The starting design is a 93-residue helical minibinder for PurS, a subunit of phosphoribosylformylglycinamidine synthase, from a candidate division WOR-3 bacterium. All the structures and binding outcomes here come from computation, and none has been measured.

Target sequence: MPDFRVSVIVRMREDLPEPQGMALEKVLKRLGYDKIREIRVGKVIEFNASGESKEEVKKVVENLAKSIFSNPVIEDFEIRIEEQ

Starting design: DEEKEDFLEIYKVIKKLIRLLLERVSDSEGSEELREIEEKLEELMEAVDENEKKVEEGEIDDGSFDKIIELYFKLNQIASEIQIEIAELEASQ

Predicted structure:
Amino acid sequence: MPDFRVSVIVRMREDLPEPQGMALEKVLKRLGYDKIREIRVGKVIEFNASGESKEEVKKVVENLAKSIFSNPVIEDFEIRIEEQ
Amino acid sequence: DEEKEDFLEIYKVIKKLIRLLLERVSDSEGSEELREIEEKLEELMEAVDENEKKVEEGEIDDGSFDKIIELYFKLNQIASEIQIEIAELEASQ
């Protein structure tokens, strides 16, 4: 059975500011890095998954991403899958 | 000053996020566990309000940045707890 490496990238929704990025941006301005703007911090959840096809694995992971790996009230996600 | 306004802007965002999460939990038909999470969110909002008030009054020191990050980290932990509890409730039915 094929094996896949999955990355679920979880970010604050684009219509919401992201507090840790805001705080980092202020530190960078104080350190002289004025040309770095709109910092946003997110998380990545990585794992292996088995399935008959990429499409099958993607459906399962999408369900997990919106139910467990992220909170859809404040977060969005992106899934990347590579066959191993 | 500029630092004060920066902190207040971040607290404003954190409070908005807490309100969004509270609406999520309040709309759910609750378990005892979800009610406990709602209490954690209310306690977090109280802590955020207290620390924001200190900043409004000019109490800003080396720990003010760390406090904001601590409060935001707690928010993220609670956001994850909500999803886990909802999934557990659905699995038990």

The binder lays its first and third helices against the target. On the first, Ile10, Val13, Ile14 and Leu17 surround the target's Pro19, while Asp6 forms a salt bridge with target Lys26. Farther along, Leu20, Leu21 and Arg24 meet a target loop carrying Val73 and Ile74. On the third helix, Tyr72 rests against target Met12, Pro19 and Gln20, and both Gln83 and the backbone of Ala79 hydrogen-bond to target Asn71. Each mutant is made from the running best, initially this design, and compared with it.

The first mutant changes the binder's valine 13 to glutamine, and predicted affinity decreases sharply. Val13 nestles among target Pro17, Pro19 and Met22, a nonpolar patch that probably suits a longer, polar side chain poorly. The mutant cannot be placed reliably on the target, so its contacts are unknown.

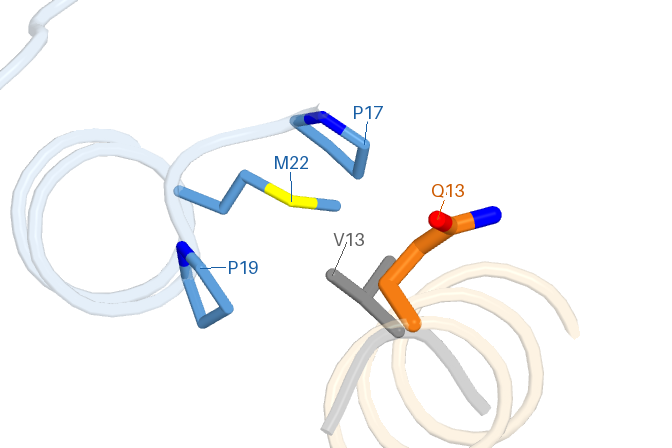
Valine 13 to glutamine, with the old side chain in gray, the new one in orange, and target Pro17, Pro19 and Met22 in blue. Throughout, dashed lines are the polar contacts of just the one model drawn; the text follows the consensus of the predictions, so the two can differ.

Changing valine 13 to tryptophan is expected to reduce affinity greatly. Again no trustworthy bound arrangement emerges. Aromatic rings often stack well on prolines, but this one may be too bulky for the space valine occupies.

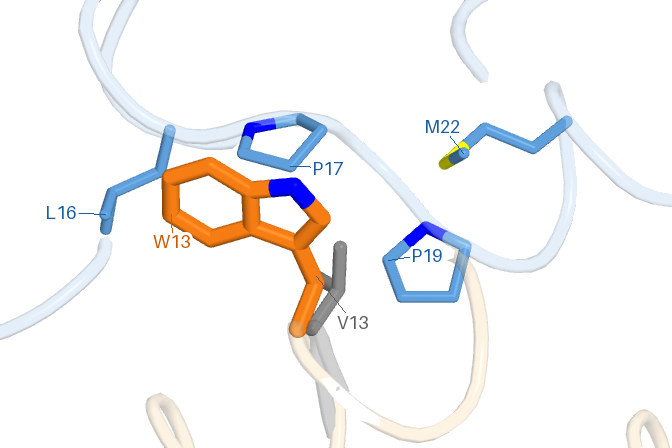
Valine 13 to tryptophan, beside target Leu16, Pro17, Pro19 and Met22.

With valine 13 to isoleucine, predicted binding is much weaker. Ile13 touches the same three target residues as valine, while the binder's distant Ala87 loses contact with target Ile68. One extra carbon may be enough to shift how the binder sits, which suggests that size matters here even for a nonpolar side chain.

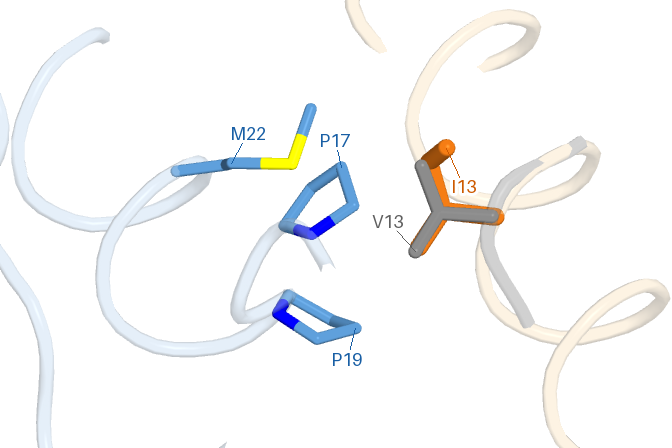
Valine 13 to isoleucine, with target Pro17, Pro19 and Met22.

On the third helix, glutamine 83 to arginine is predicted to be strongly deleterious. Gln83 hydrogen-bonds to both target Asn71 and the backbone of target Ser67. The longer, charged arginine presumably cannot reproduce that geometry, although the mutant's placement is too uncertain to tell.

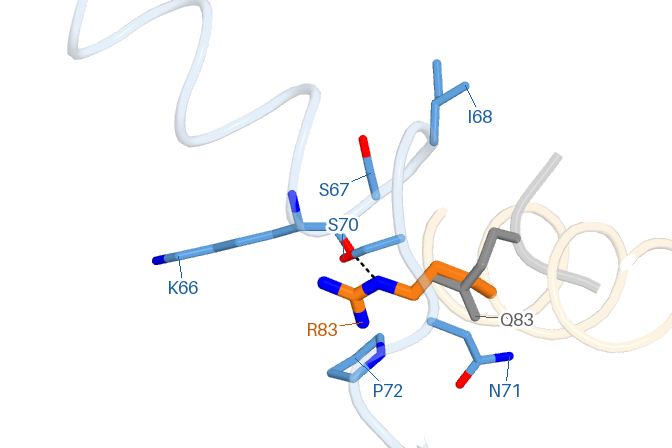
Glutamine 83 to arginine, near target Ser67, Ile68, Asn71 and Pro72.

Substituting aspartate 6 to glutamate leaves predicted affinity far lower. Glu6 keeps both the packing and the salt bridge with target Lys26, so the local contacts do not explain the drop. Elsewhere, binder Leu21 and Ala79 stop packing against target Ile74 and Asn71, respectively, and binder Leu20 picks up target Val73, hinting that the extra length nudges the interface.

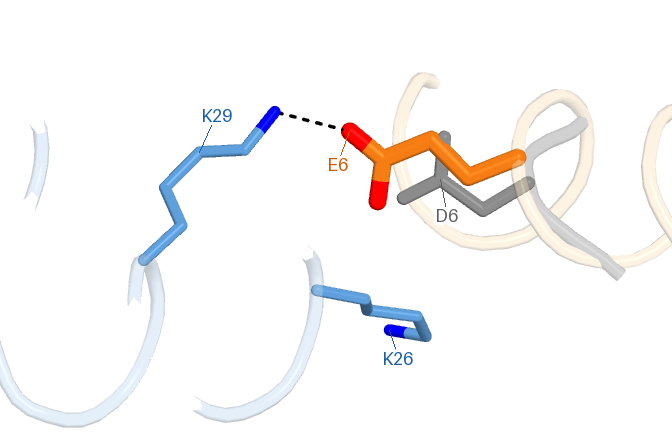
Aspartate 6 to glutamate, alongside target Lys26 and Lys29.

For glutamine 83 to glutamate, predicted affinity decreases. Glu83 still hydrogen-bonds to target Asn71 and now touches Pro72, but the bond to the target's Ser67 backbone is gone. Glutamine's amide can donate a hydrogen bond to a backbone carbonyl and a charged carboxylate cannot, which plausibly accounts for the cost.

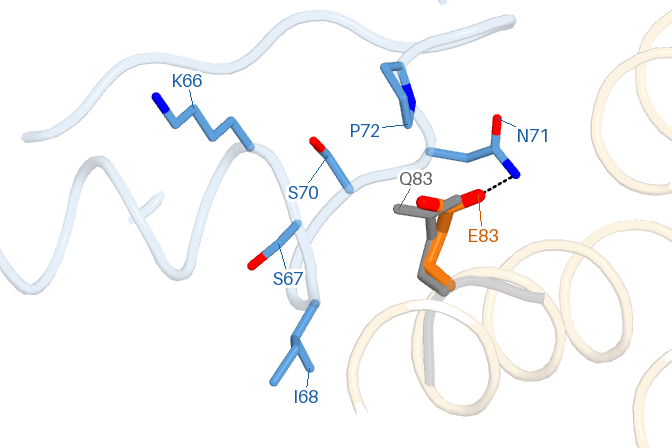
Glutamine 83 to glutamate, with target Ser67, Asn71 and Pro72 among its neighbours.

The substitution of leucine 20 to phenylalanine makes predicted binding far weaker. Binder Leu20 lies against target Leu16 and Ile74, and a rigid ring may fit those branched side chains less well. There is no dependable model of the mutant complex to confirm this.

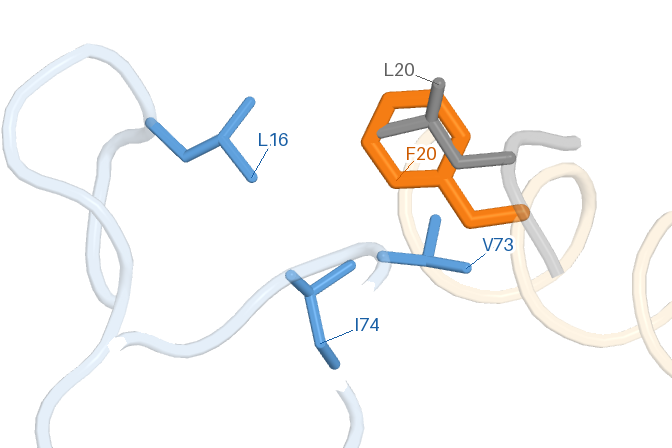
Leucine 20 to phenylalanine, next to target Leu16, Val73 and Ile74.

Changing lysine 16 to tyrosine is expected to enhance affinity. Both side chains only graze target Leu16, and binder Leu20 and Leu21 lose their contacts with target Ile74, so the contacts offer no clear reason for the gain. This mutant becomes the running best.

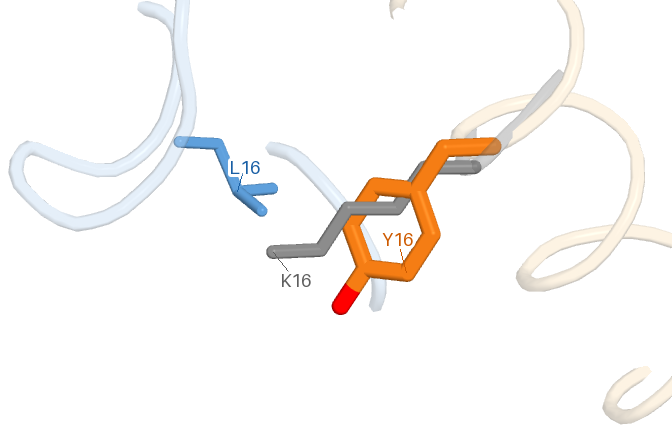
Lysine 16 to tyrosine on the binder, beside the target's Leu16.

With valine 13 to alanine, predicted affinity increases. Ala13 keeps target Pro17 and Met22 but gives up Pro19. Along the same helix, binder Tyr16, Leu17 and Leu21 gain packing against target Pro17, Leu16 and Ile74, respectively. A smaller side chain seems to let the helix settle more snugly, which fits the losses with all three larger replacements. Ala13 joins Tyr16 in the running best.

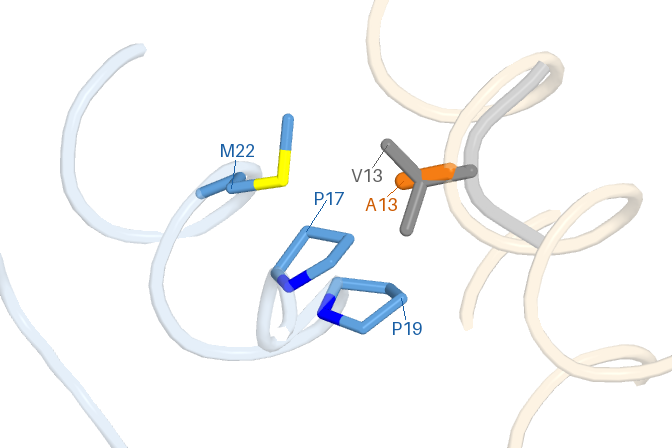
Valine 13 to alanine, facing target Pro17, Pro19 and Met22.

The next substitution, glutamine 77 to glutamate, is predicted to be neutral. Neither residue makes lasting contact with the target, so the added charge probably has little to act on. The running best keeps Gln77.

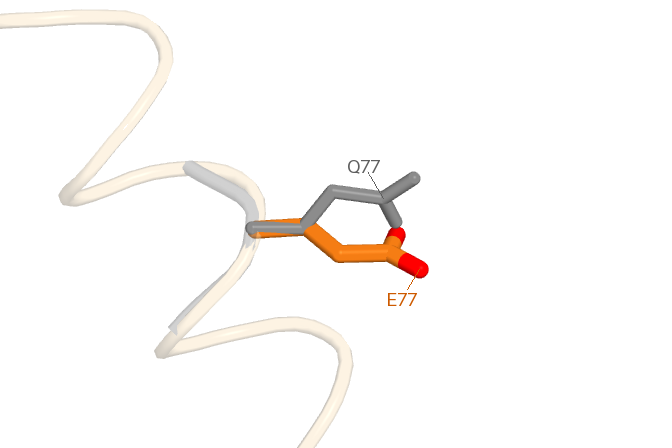
Glutamine 77 to glutamate, with no target residue near enough to be shown.

Turning isoleucine 82 to alanine lowers predicted affinity steeply. Ile82 only brushes target Asn71, and Ala82 has no consistent target contact. Its binder neighbour Gln83 loses the hydrogen bond to Asn71 and gains packing against target Ser67 and Pro72. The isoleucine may therefore matter indirectly, by supporting this part of the binder.

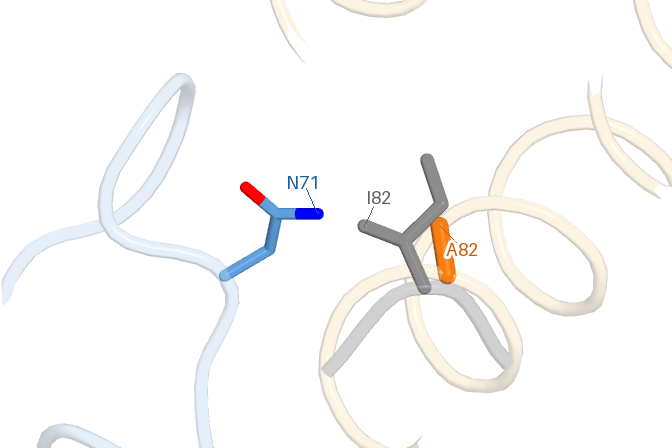
Isoleucine 82 to alanine, near target Asn71.

After arginine 24 to methionine, predicted affinity is about the same. Met24 retains arginine's contact with target Val73 and adds one with Asn71, suggesting that the positive charge is dispensable and that extra packing alone offers little. The substitution is not carried forward.

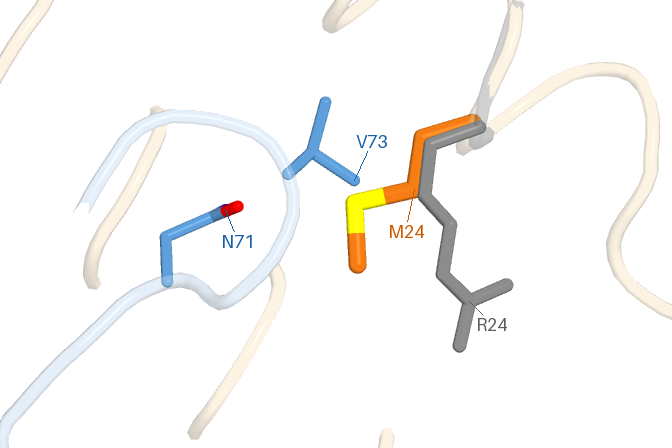
Arginine 24 to methionine, with target Asn71 and Val73.

Swapping leucine 17 to phenylalanine is predicted to be highly deleterious. Binder Leu17 fits among target Met12, Leu16 and Pro19, whereas the mutant finds no convincing position on the target. The hollow is probably too tight, or wrongly shaped, for an aromatic ring.

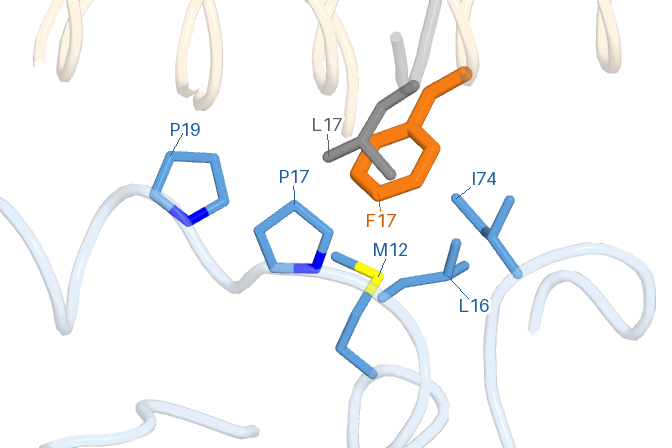
Leucine 17 to phenylalanine, among target Met12, Leu16, Pro17, Pro19 and Ile74.

For arginine 24 to glutamine, predicted binding is stronger. Gln24 stays against target Val73 and adds a hydrogen bond to target Asn71, while binder Gln83 gives up its own bond to Asn71 and gains contact with target Pro72. Since methionine reaches Asn71 without a benefit, the amide's hydrogen bond is a likely source of the gain. Gln24 enters the running best with Ala13 and Tyr16.

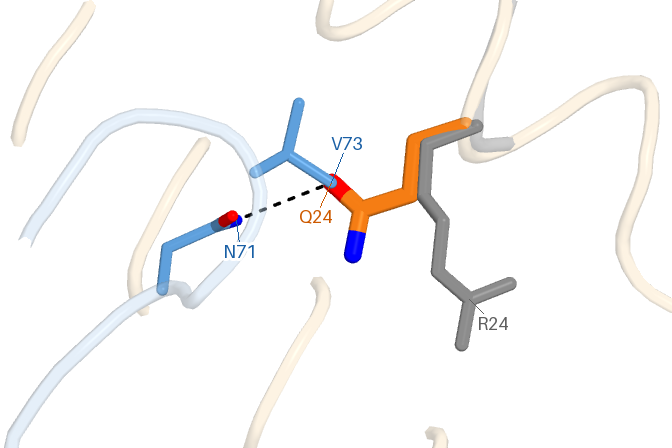
Arginine 24 to glutamine, beside target Asn71 and Val73.

Changing leucine 17 to serine is expected to reduce affinity severely. Leucine's packing against target Met12, Leu16 and Pro19 gives way to glancing contacts with Met12 and Ile74, and binder Tyr16 loses target Pro17. Binder Gln83 regains its bond to target Asn71, apparently without making up the difference. Together with the phenylalanine result, this points to a site that needs a medium-sized nonpolar side chain.

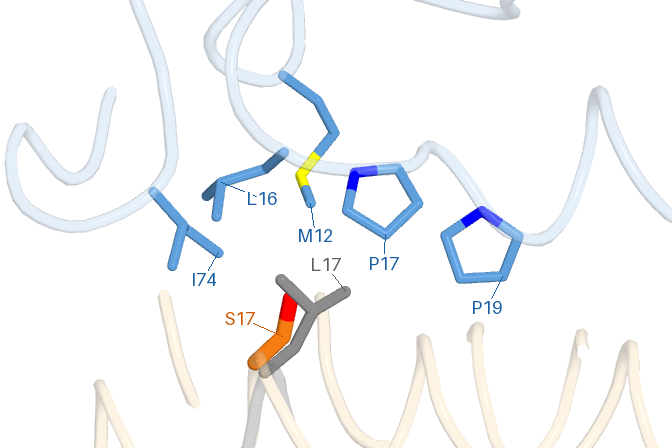
Leucine 17 to serine, with target Met12, Leu16, Pro17, Pro19 and Ile74.

Near the binder's amino terminus, glutamate 3 to leucine leaves predicted affinity essentially unchanged. Either side chain only skims target Arg30, so the opposite charges of Glu3 and Arg30 seem to contribute little. Glu3 stays.

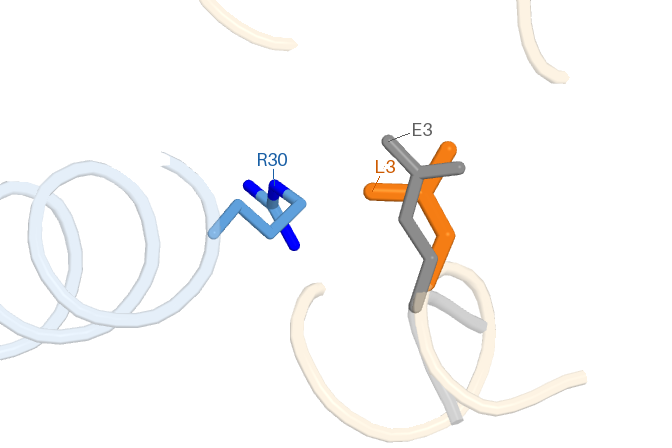
Glutamate 3 to leucine, near target Arg30.

Reverting tyrosine 16 to lysine is predicted to be neutral. Tyr16 now lies against target Leu16 and Pro17, and lysine keeps only the Pro17 contact. Tyrosine's earlier advantage may depend on its surroundings, fading once Ala13 and Gln24 are present. The running best retains Tyr16.

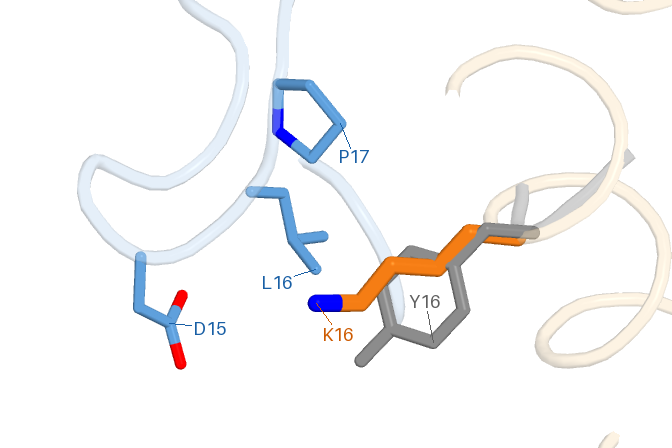
Tyrosine 16 to lysine, alongside target Asp15, Leu16 and Pro17.

The best design overall carries three substitutions: valine 13 to alanine, lysine 16 to tyrosine and arginine 24 to glutamine. Its predicted affinity is far higher than the starting design's, and its interface is modelled with confidence.

Final design: DEEKEDFLEIYKAIKYLIRLLLEQVSDSEGSEELREIEEKLEELMEAVDENEKKVEEGEIDDGSFDKIIELYFKLNQIASEIQIEIAELEASQ

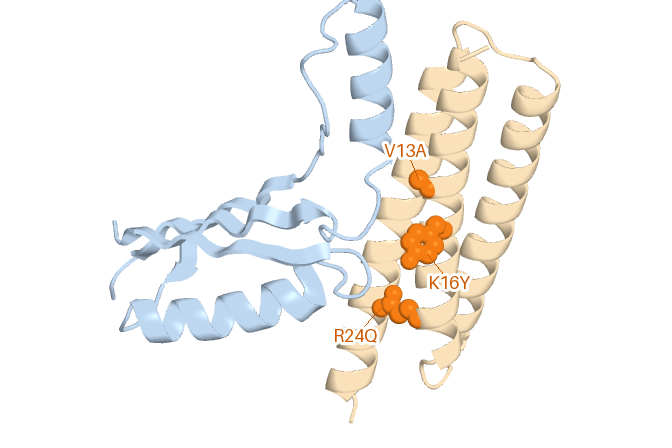
The final complex, with the target in pale blue, the binder in pale orange and the side chains that differ from the start as orange spheres.

The predictions favor a binder whose first helix fits closely over the target's nonpolar patch of Met12, Leu16, Pro17, Pro19 and Met22. That means a small alanine at binder position 13 and leucines at 17 and 20, with either tyrosine or lysine serving at 16 in the final setting. Binder Ile10, Ile14 and Tyr72 also cover this patch, though no substitution tests them.

Around target Asn71, the predictions favor neutral amides: glutamine at binder position 24 to bond with Asn71, and glutamine at 83 to bond with the target's Ser67 backbone. They also favor keeping the binder's Ile82, and its short Asp6 opposite target Lys26. The changes to avoid are extra bulk at 13, phenylalanine at 17 or 20, a small polar residue at 17, and a charge at 83. Against this target, even one added carbon at position 6 or 13 is predicted to weaken binding greatly.